The target is a 5-oxoprolinase subunit B family protein from Actinomycetes.

Target sequence: MTFAPGAGGVVRRLIGETLAGLDGDGAGAARAAGALVTIPVRYDGPDLAEVARRSGLTAAEVVSRHCAPTYVAEFIGFAPGFAYLGGLDPALRLPRLESPRTRVPAGAVGIAGDYTAVYPRPSPGGWLLLGTTTMTLFDLAEDPPTPLRAGARVRFEAIG

Starting minibinder: QLSKPQLLYARLIEALEDNDIEKAREAYKELVKYLSENFDDYVYEEDIDPLVEEWLQYVKKVQ

Structure prediction before any mutation:
Amino acid sequence: MTFAPGAGGVVRRLIGETLAGLDGDGAGAARAAGALVTIPVRYDGPDLAEVARRSGLTAAEVVSRHCAPTYVAEFIGFAPGFAYLGGLDPALRLPRLESPRTRVPAGAVGIAGDYTAVYPRPSPGGWLLLGTTTMTLFDLAEDPPTPLRAGARVRFEAIG
Amino acid sequence: QLSKPQLLYARLIEALEDNDIEKAREAYKELVKYLSENFDDYVYEEDIDPLVEEWLQYVKKVQ
């Protein structure tokens, strides 16, 4: 079997084909077919004001535009649970920091270029940070260990 | 048609599914190099092998 190039699309297709073969397993279909994942975000990120300035938007408009799309996890990288979410509003497509931060905390919600993502663990990183979530994005003790497989559909919901 | 990061990710997953750790390590380093150059994040050298192991456990869990 060839791997899932465009891993989100191929993984979703394989999941869809498996569920169609099972017929009538609606509960399993919702869990397996990449049901919508809603990530609660406190938009308290250190770069929110800078993103607003560079995009020509207010901070409230940045938040609104970040929350509006349904994103798709196009591939996973750096670490399991680090899903590159495509669909970012063009106004928010900004280059990353010139120098990465030495340590970005787990749960940090960032944007860079065409993508948004949530850091599943502390790591160095240069993405522009909009906020934080307390949602656990990767834990091997869970089944599945992440809700953010390739092909997952994701929305962000502002809290606080 | 697949983007370059999607192809690199697929190569990592294939190596992990084959339980070929050396190939997985090389594939992971290529993916990280691409992502670092294009998204300006990076992985510390001392974290590479632990992350490859975490990737392997993930793939075993979800396969």

All structures and binding outcomes here are computed, not measured, and the predictions may be mistaken.

## Step 1: L35M

Problem: What does L35M, in the binder's second helix, do to the ranking?

Solution: It ranks about level with the start, which remains the running best. L35 lies against the target's F75, G77, F78 and Y84, while methionine keeps only F75 and Y84. The binder's first helix also trades contacts with the target's E74 and F75 for V10, V11 and L14, with no net benefit.

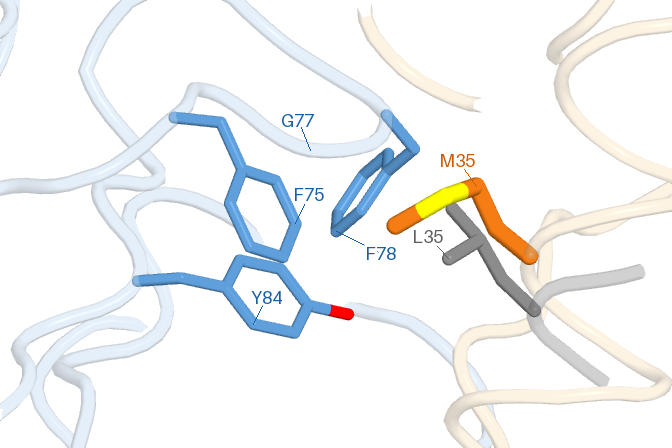
L35M beside the target's F75, G77, F78 and Y84, with the old side chain gray, the new one orange and target residues blue. The close-ups each come from a single predicted structure, whose polar contacts are dashed; the text counts only contacts that most of the models share.

## Step 2: L7A

Problem: How does the design fare when L7A shortens a side chain in the binder's first helix?

Solution: The ranking hardly moves, and L7 stays. Neither residue touches the target consistently, so the interface probably has little to lose here.

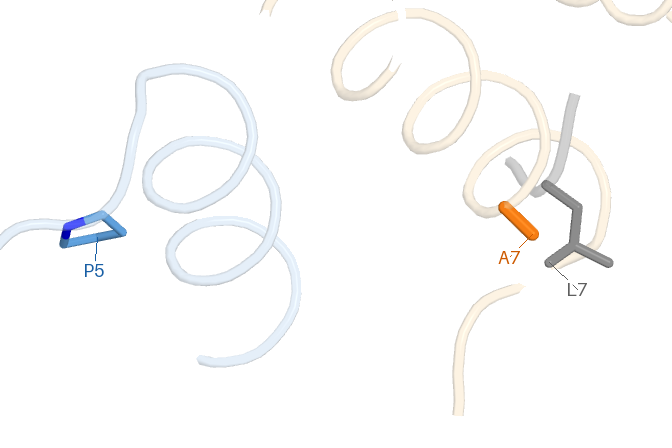
L7A near the target's P5.

## Step 3: Y42R

Problem: What follows from Y42R, in the loop between the binder's second and third helices?

Solution: The variant ranks about the same and is set aside. Tyrosine rests on the target's P100 and P124, and arginine retains only P124. The salt bridge from the binder's D40 to the target's R96 also disappears, so neither lost contact seems essential.

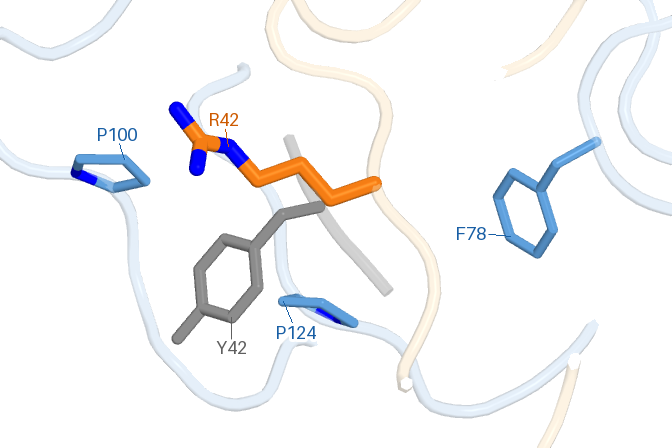
Y42R with the target's F78, P100 and P124.

## Step 4: A10I

Problem: How does A10I, a larger hydrophobic side chain in the binder's first helix, compare?

Solution: There is no real change in rank, so A10 remains. Alanine has no lasting target contact, whereas isoleucine reaches the target's R12 and I15. Extra contact alone does not ensure stronger predicted binding.

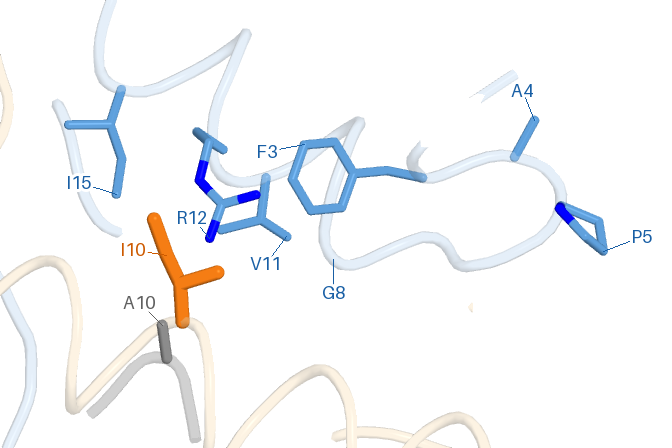
A10I near the target's V11, R12 and I15.

## Step 5: D41E

Problem: What happens when D41E lengthens an acidic side chain in the binder's loop?

Solution: The design ranks higher and becomes the running best. Aspartate touches the target's F78 and G125 and hydrogen-bonds to W127 and the G126 backbone. Glutamate gives up those bonds and lies against F78 and F82, while the binder's L2, Q6 and Y9 gain contact with the target's L14. The extra methylene may let the side chain settle better among the aromatic rings.

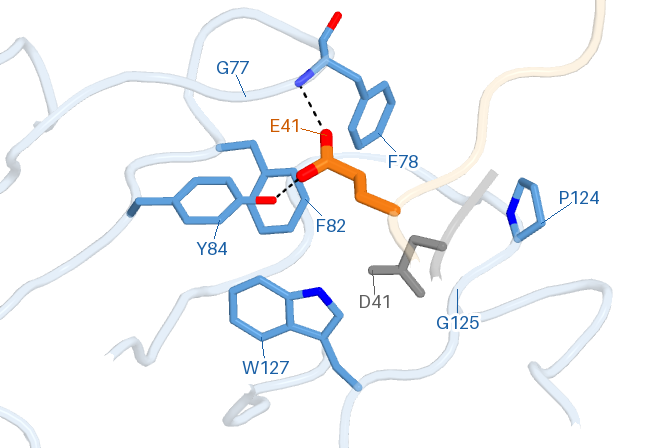
D41E among the target's F78, F82, G125 and W127.

## Step 6: Y9L

Problem: Where does Y9L, in the binder's first helix, place the design?

Solution: It ranks higher, and the substitution is carried forward. Tyrosine contacts the target's L14, F75 and I76, while leucine only grazes I76. Elsewhere, the binder's F39, E41 and Y42 gain the target's F75, G77 and G125, respectively, though a few other contacts go. Removing the bulky ring may let the binder seat differently, but the contacts at position 9 do not explain the gain.

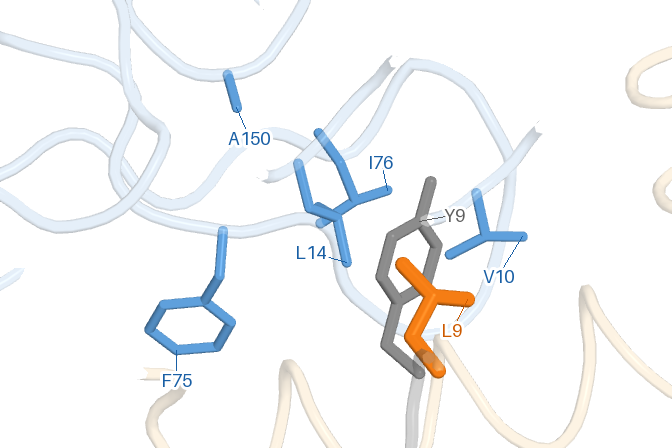
Y9L near the target's L14, F75 and I76.

## Step 7: L51N

Problem: What is the effect of L51N, a polar side chain in the binder's third helix?

Solution: The variant ranks far lower and is dropped. Leucine sits against the target's F78 and R121, and with asparagine no reliable binding arrangement is predicted. An amide is probably a poor replacement for a hydrocarbon beside the F78 ring.

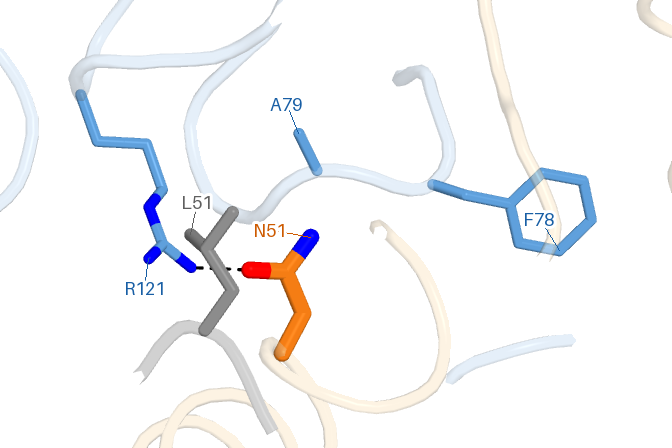
L51N with the target's F78, A79 and R121.

## Step 8: W55N

Problem: How does W55N, one turn farther along that helix, fare?

Solution: It ranks far below the running best, so W55 stays. Tryptophan spans the target's I76, F78, A79 and P80 and hydrogen-bonds to the F78 backbone. The variant's placement on the target is uncertain. Asparagine can form hydrogen bonds, but it likely cannot replace the indole's broad nonpolar face.

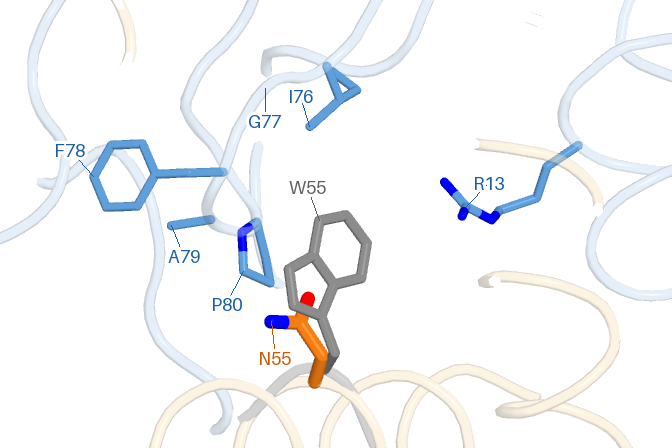
W55N laid onto the earlier design's pose, with the target's I76, F78, A79 and P80.

## Step 9: F39H

Problem: What does F39H, at the end of the binder's second helix, do?

Solution: Histidine ranks higher and joins the running best. Phenylalanine contacts the target's F75, Y84 and Y115, and its backbone hydrogen-bonds to W127. Histidine keeps F75, Y84 and that bond. A smaller, more polar ring may suit this tyrosine-lined spot, although no new contact accounts for the improvement.

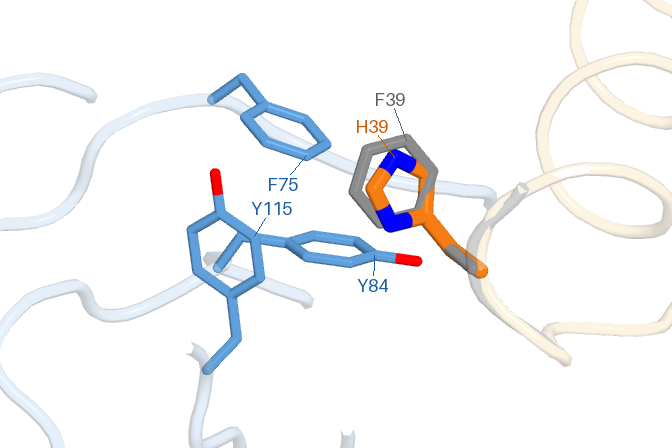
F39H beside the target's F75, Y84 and Y115.

## Step 10: D40W

Problem: What comes of D40W, at the start of the binder's loop?

Solution: The design ranks much lower, and D40 is retained. Aspartate forms a salt bridge with the target's R96, and its backbone pairs with that of G126. Tryptophan instead meets F75, Y84 and Y115, with a backbone hydrogen bond to W127. That is the site normally occupied by the binder's residue 39, suggesting that the large ring pulls the binder out of register.

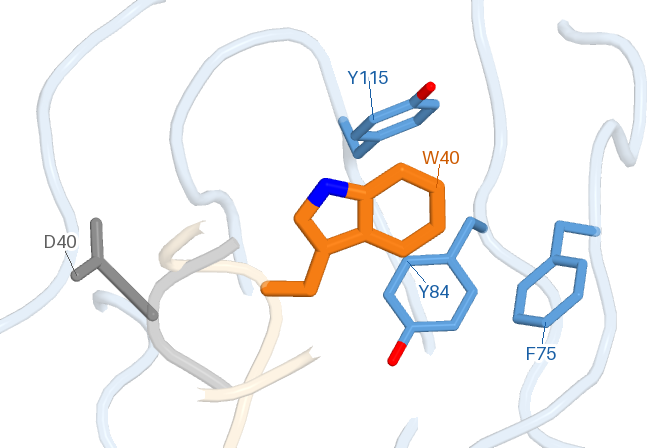
D40W with the target's F75, Y84 and Y115, the old binder laid onto the new pose.

## Step 11: L31K

Problem: How does L31K, a positive charge in the binder's second helix, compare?

Solution: This substitution ranks higher and is kept. Leucine only brushes the target's G77, whereas lysine hydrogen-bonds to the backbone of both I76 and G77. The binder's W55 also regains contact with the target's F78, while a few contacts elsewhere lapse. Lysine's long reach and terminal amino group plausibly satisfy backbone carbonyls that leucine cannot.

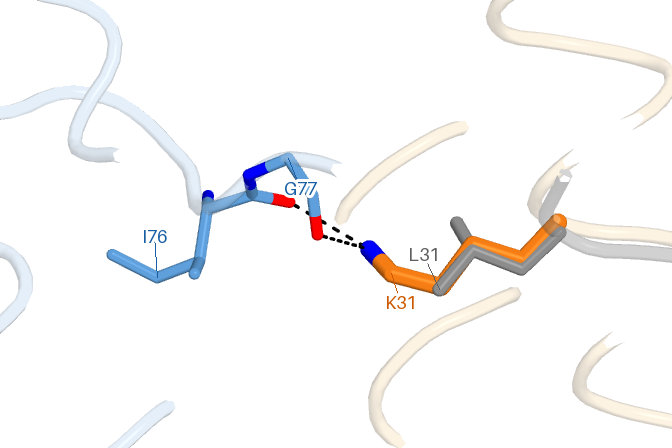
L31K beside the target's I76 and G77.

## Step 12: H39R

Problem: What happens with H39R at the end of the binder's second helix?

Solution: Arginine ranks far lower, leaving the running best unchanged. In that design, histidine nestles against the target's F75, Y84 and Y115, but the variant yields no dependable model of the complex. A long, charged side chain probably fits poorly where a compact ring sits.

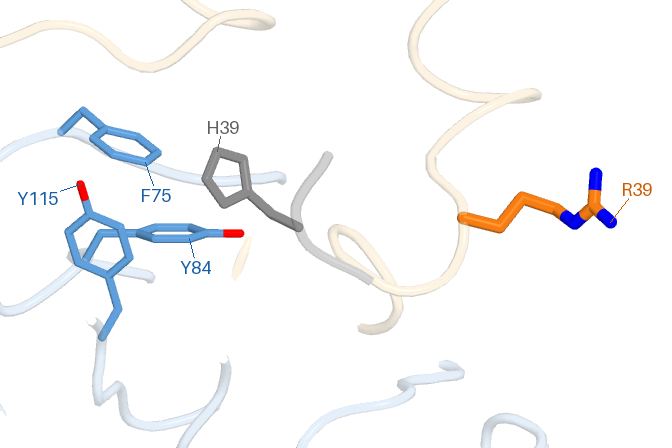
H39R laid onto the earlier design's pose, with the target's F75, Y84 and Y115.

## Step 13: E54K

Problem: What does reversing a charge with E54K, in the binder's third helix, do?

Solution: The two designs rank about equally, and E54 stays. Both side chains lie against the target's P80 and F138, but lysine replaces a salt bridge to R121 with a nearby like charge. The binder's D47 now pairs with the target's R121, which may compensate.

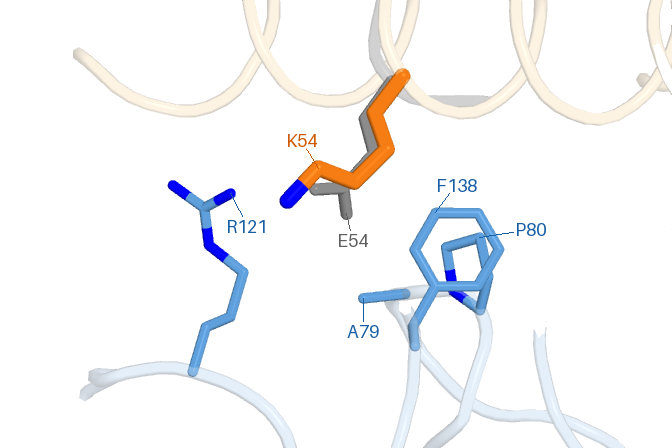
E54K with the target's P80, R121 and F138.

## Step 14: E41R

Problem: How does E41R, a charge reversal in the binder's loop, fare?

Solution: It ranks much lower and is discarded. By now, glutamate touches the target's G77, F78, F82 and Y84, hydrogen-bonding to Y84 and the F78 backbone. Arginine keeps contact with F82 and Y84 and reaches W127 and Y119, bonding to the latter, but loses both earlier bonds. The backbone bond between the binder's D40 and the target's G126 also goes. Arginine's length and charge appear to unsettle the loop.

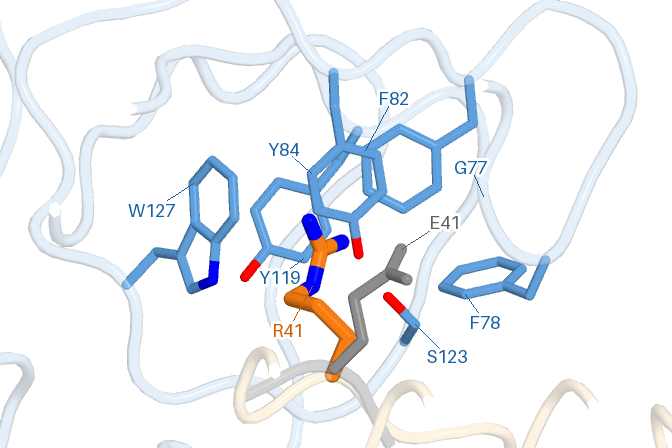
E41R among the target's F78, F82, Y84, Y119 and W127.

## Step 15: E54P

Problem: What is the result of E54P, within the binder's third helix?

Solution: Proline ranks far lower, so glutamate remains. Contact with the target's P80 survives, but F138 and the R121 salt bridge are lost, as is the binder's D40 contact with the target's G126. Since lysine is tolerated, the missing salt bridge is an unlikely sole cause. Proline probably distorts the helix and is too short to cover F138.

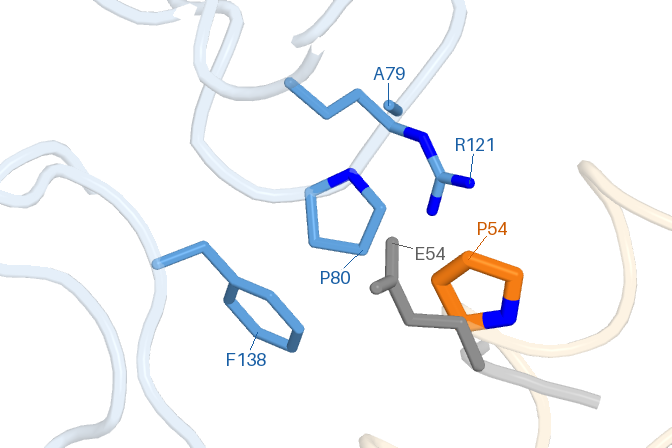
E54P with the target's P80, R121 and F138.

## Step 16: K61F

Problem: Where does K61F, near the binder's C-terminus, rank?

Solution: It comes out roughly even and is not adopted. Lysine touches the target's P145 and hydrogen-bonds to the L140 backbone. Phenylalanine loses the bond but lies against D143 and P145, apparently a fair exchange.

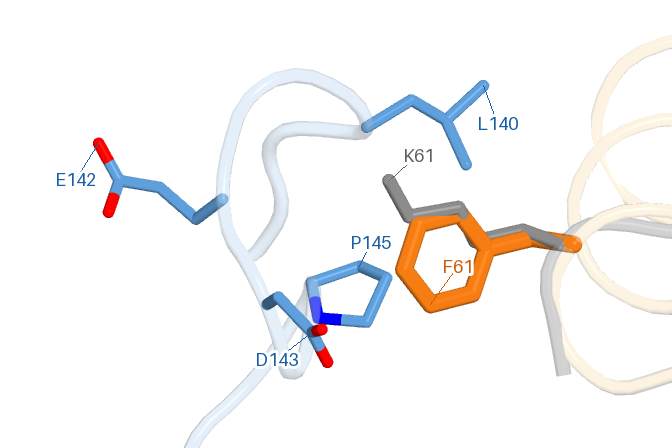
K61F near the target's L140, D143 and P145.

## Step 17: E54Q

Problem: What happens when E54Q removes a charge from the binder's third helix?

Solution: The rank is essentially unchanged, and the running best stands. Glutamine keeps the target's P80 and F138 and replaces the R121 salt bridge with a hydrogen bond. Together with lysine and proline, this suggests that a long, helix-compatible side chain matters more here than charge.

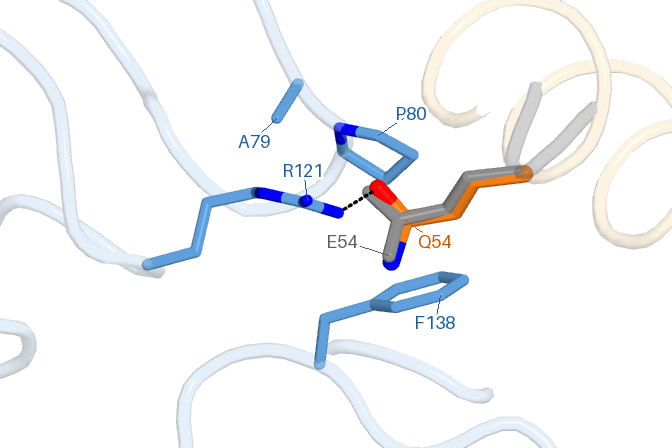
E54Q with the target's P80, R121 and F138.

## Step 18: H39I

Problem: How does H39I, a branched side chain ending the binder's second helix, compare?

Solution: The variant ranks far lower, and H39 stays. Isoleucine touches the target's Y84 and W127 and preserves the backbone bond to W127, but loses F75 and Y115. The binder's D40 also loses its salt bridge to the target's R96. With phenylalanine and histidine both ahead of arginine and isoleucine, the site seems to prefer a flat ring.

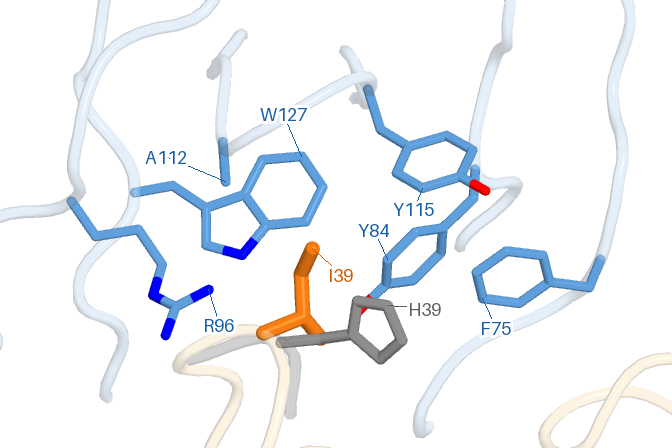
H39I with the target's F75, Y84, Y115 and W127.

## Step 19: L2F

Problem: What does L2F, near the binder's N-terminus, do?

Solution: It ranks no differently to speak of, so L2 is kept. Leucine touches the target's L19, while phenylalanine moves to the target's F3 and E17. This end of the binder seems able to swap partners at little cost.

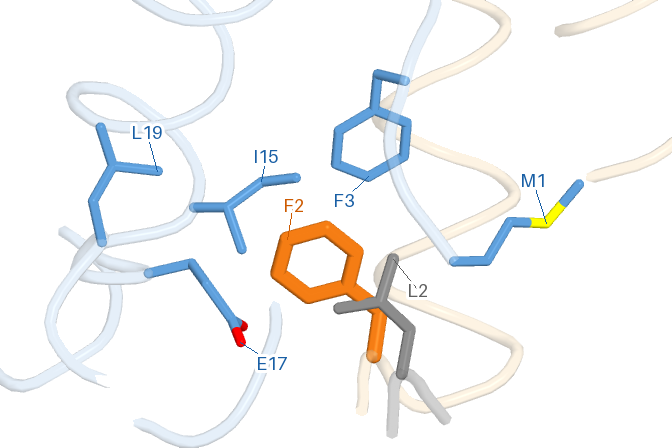
L2F near the target's F3, E17 and L19.

## What this target wants

The best design overall carries D41E, Y9L, F39H and L31K. It ranks far higher than the start, and its interface is predicted with confidence.

Final sequence: QLSKPQLLLARLIEALEDNDIEKAREAYKEKVKYLSENHDEYVYEEDIDPLVEEWLQYVKKVQ

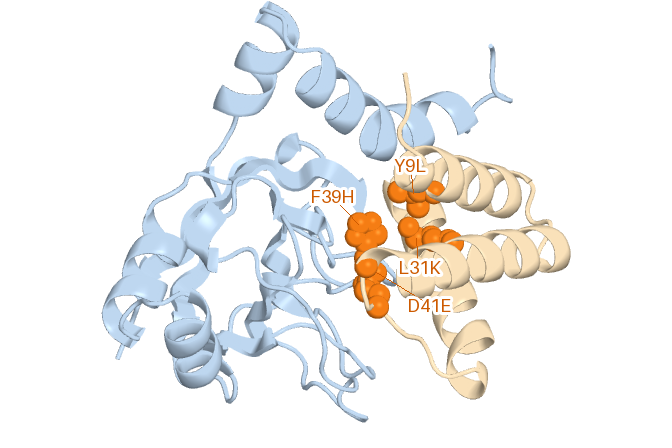
The final complex, with the target pale blue, the binder pale orange and side chains that differ from the start as orange spheres.

The predictions favor a binder built around the target's F75–P80 stretch and the aromatic residues nearby. The binder's L51 and W55 supply hydrophobic cover around the target's F78, and K31 bonds to the backbone of I76 and G77. Binder position 39 does best with a compact ring, histidine, against the target's F75, Y84 and Y115. In the binder's loop, the predictions favor D40 facing the target's R96 and G126, and E41 reaching F78, F82 and Y84.

On the binder, leucine is preferred to tyrosine at position 9, and position 54 accepts a long side chain, whether negative, neutral or positive. Positions 2, 7, 10, 35, 42 and 61 tolerate the substitutions tried without gaining from them. The predictions argue against asparagine at 51 or 55, arginine at 39 or 41, isoleucine at 39, tryptophan at 40 and proline at 54.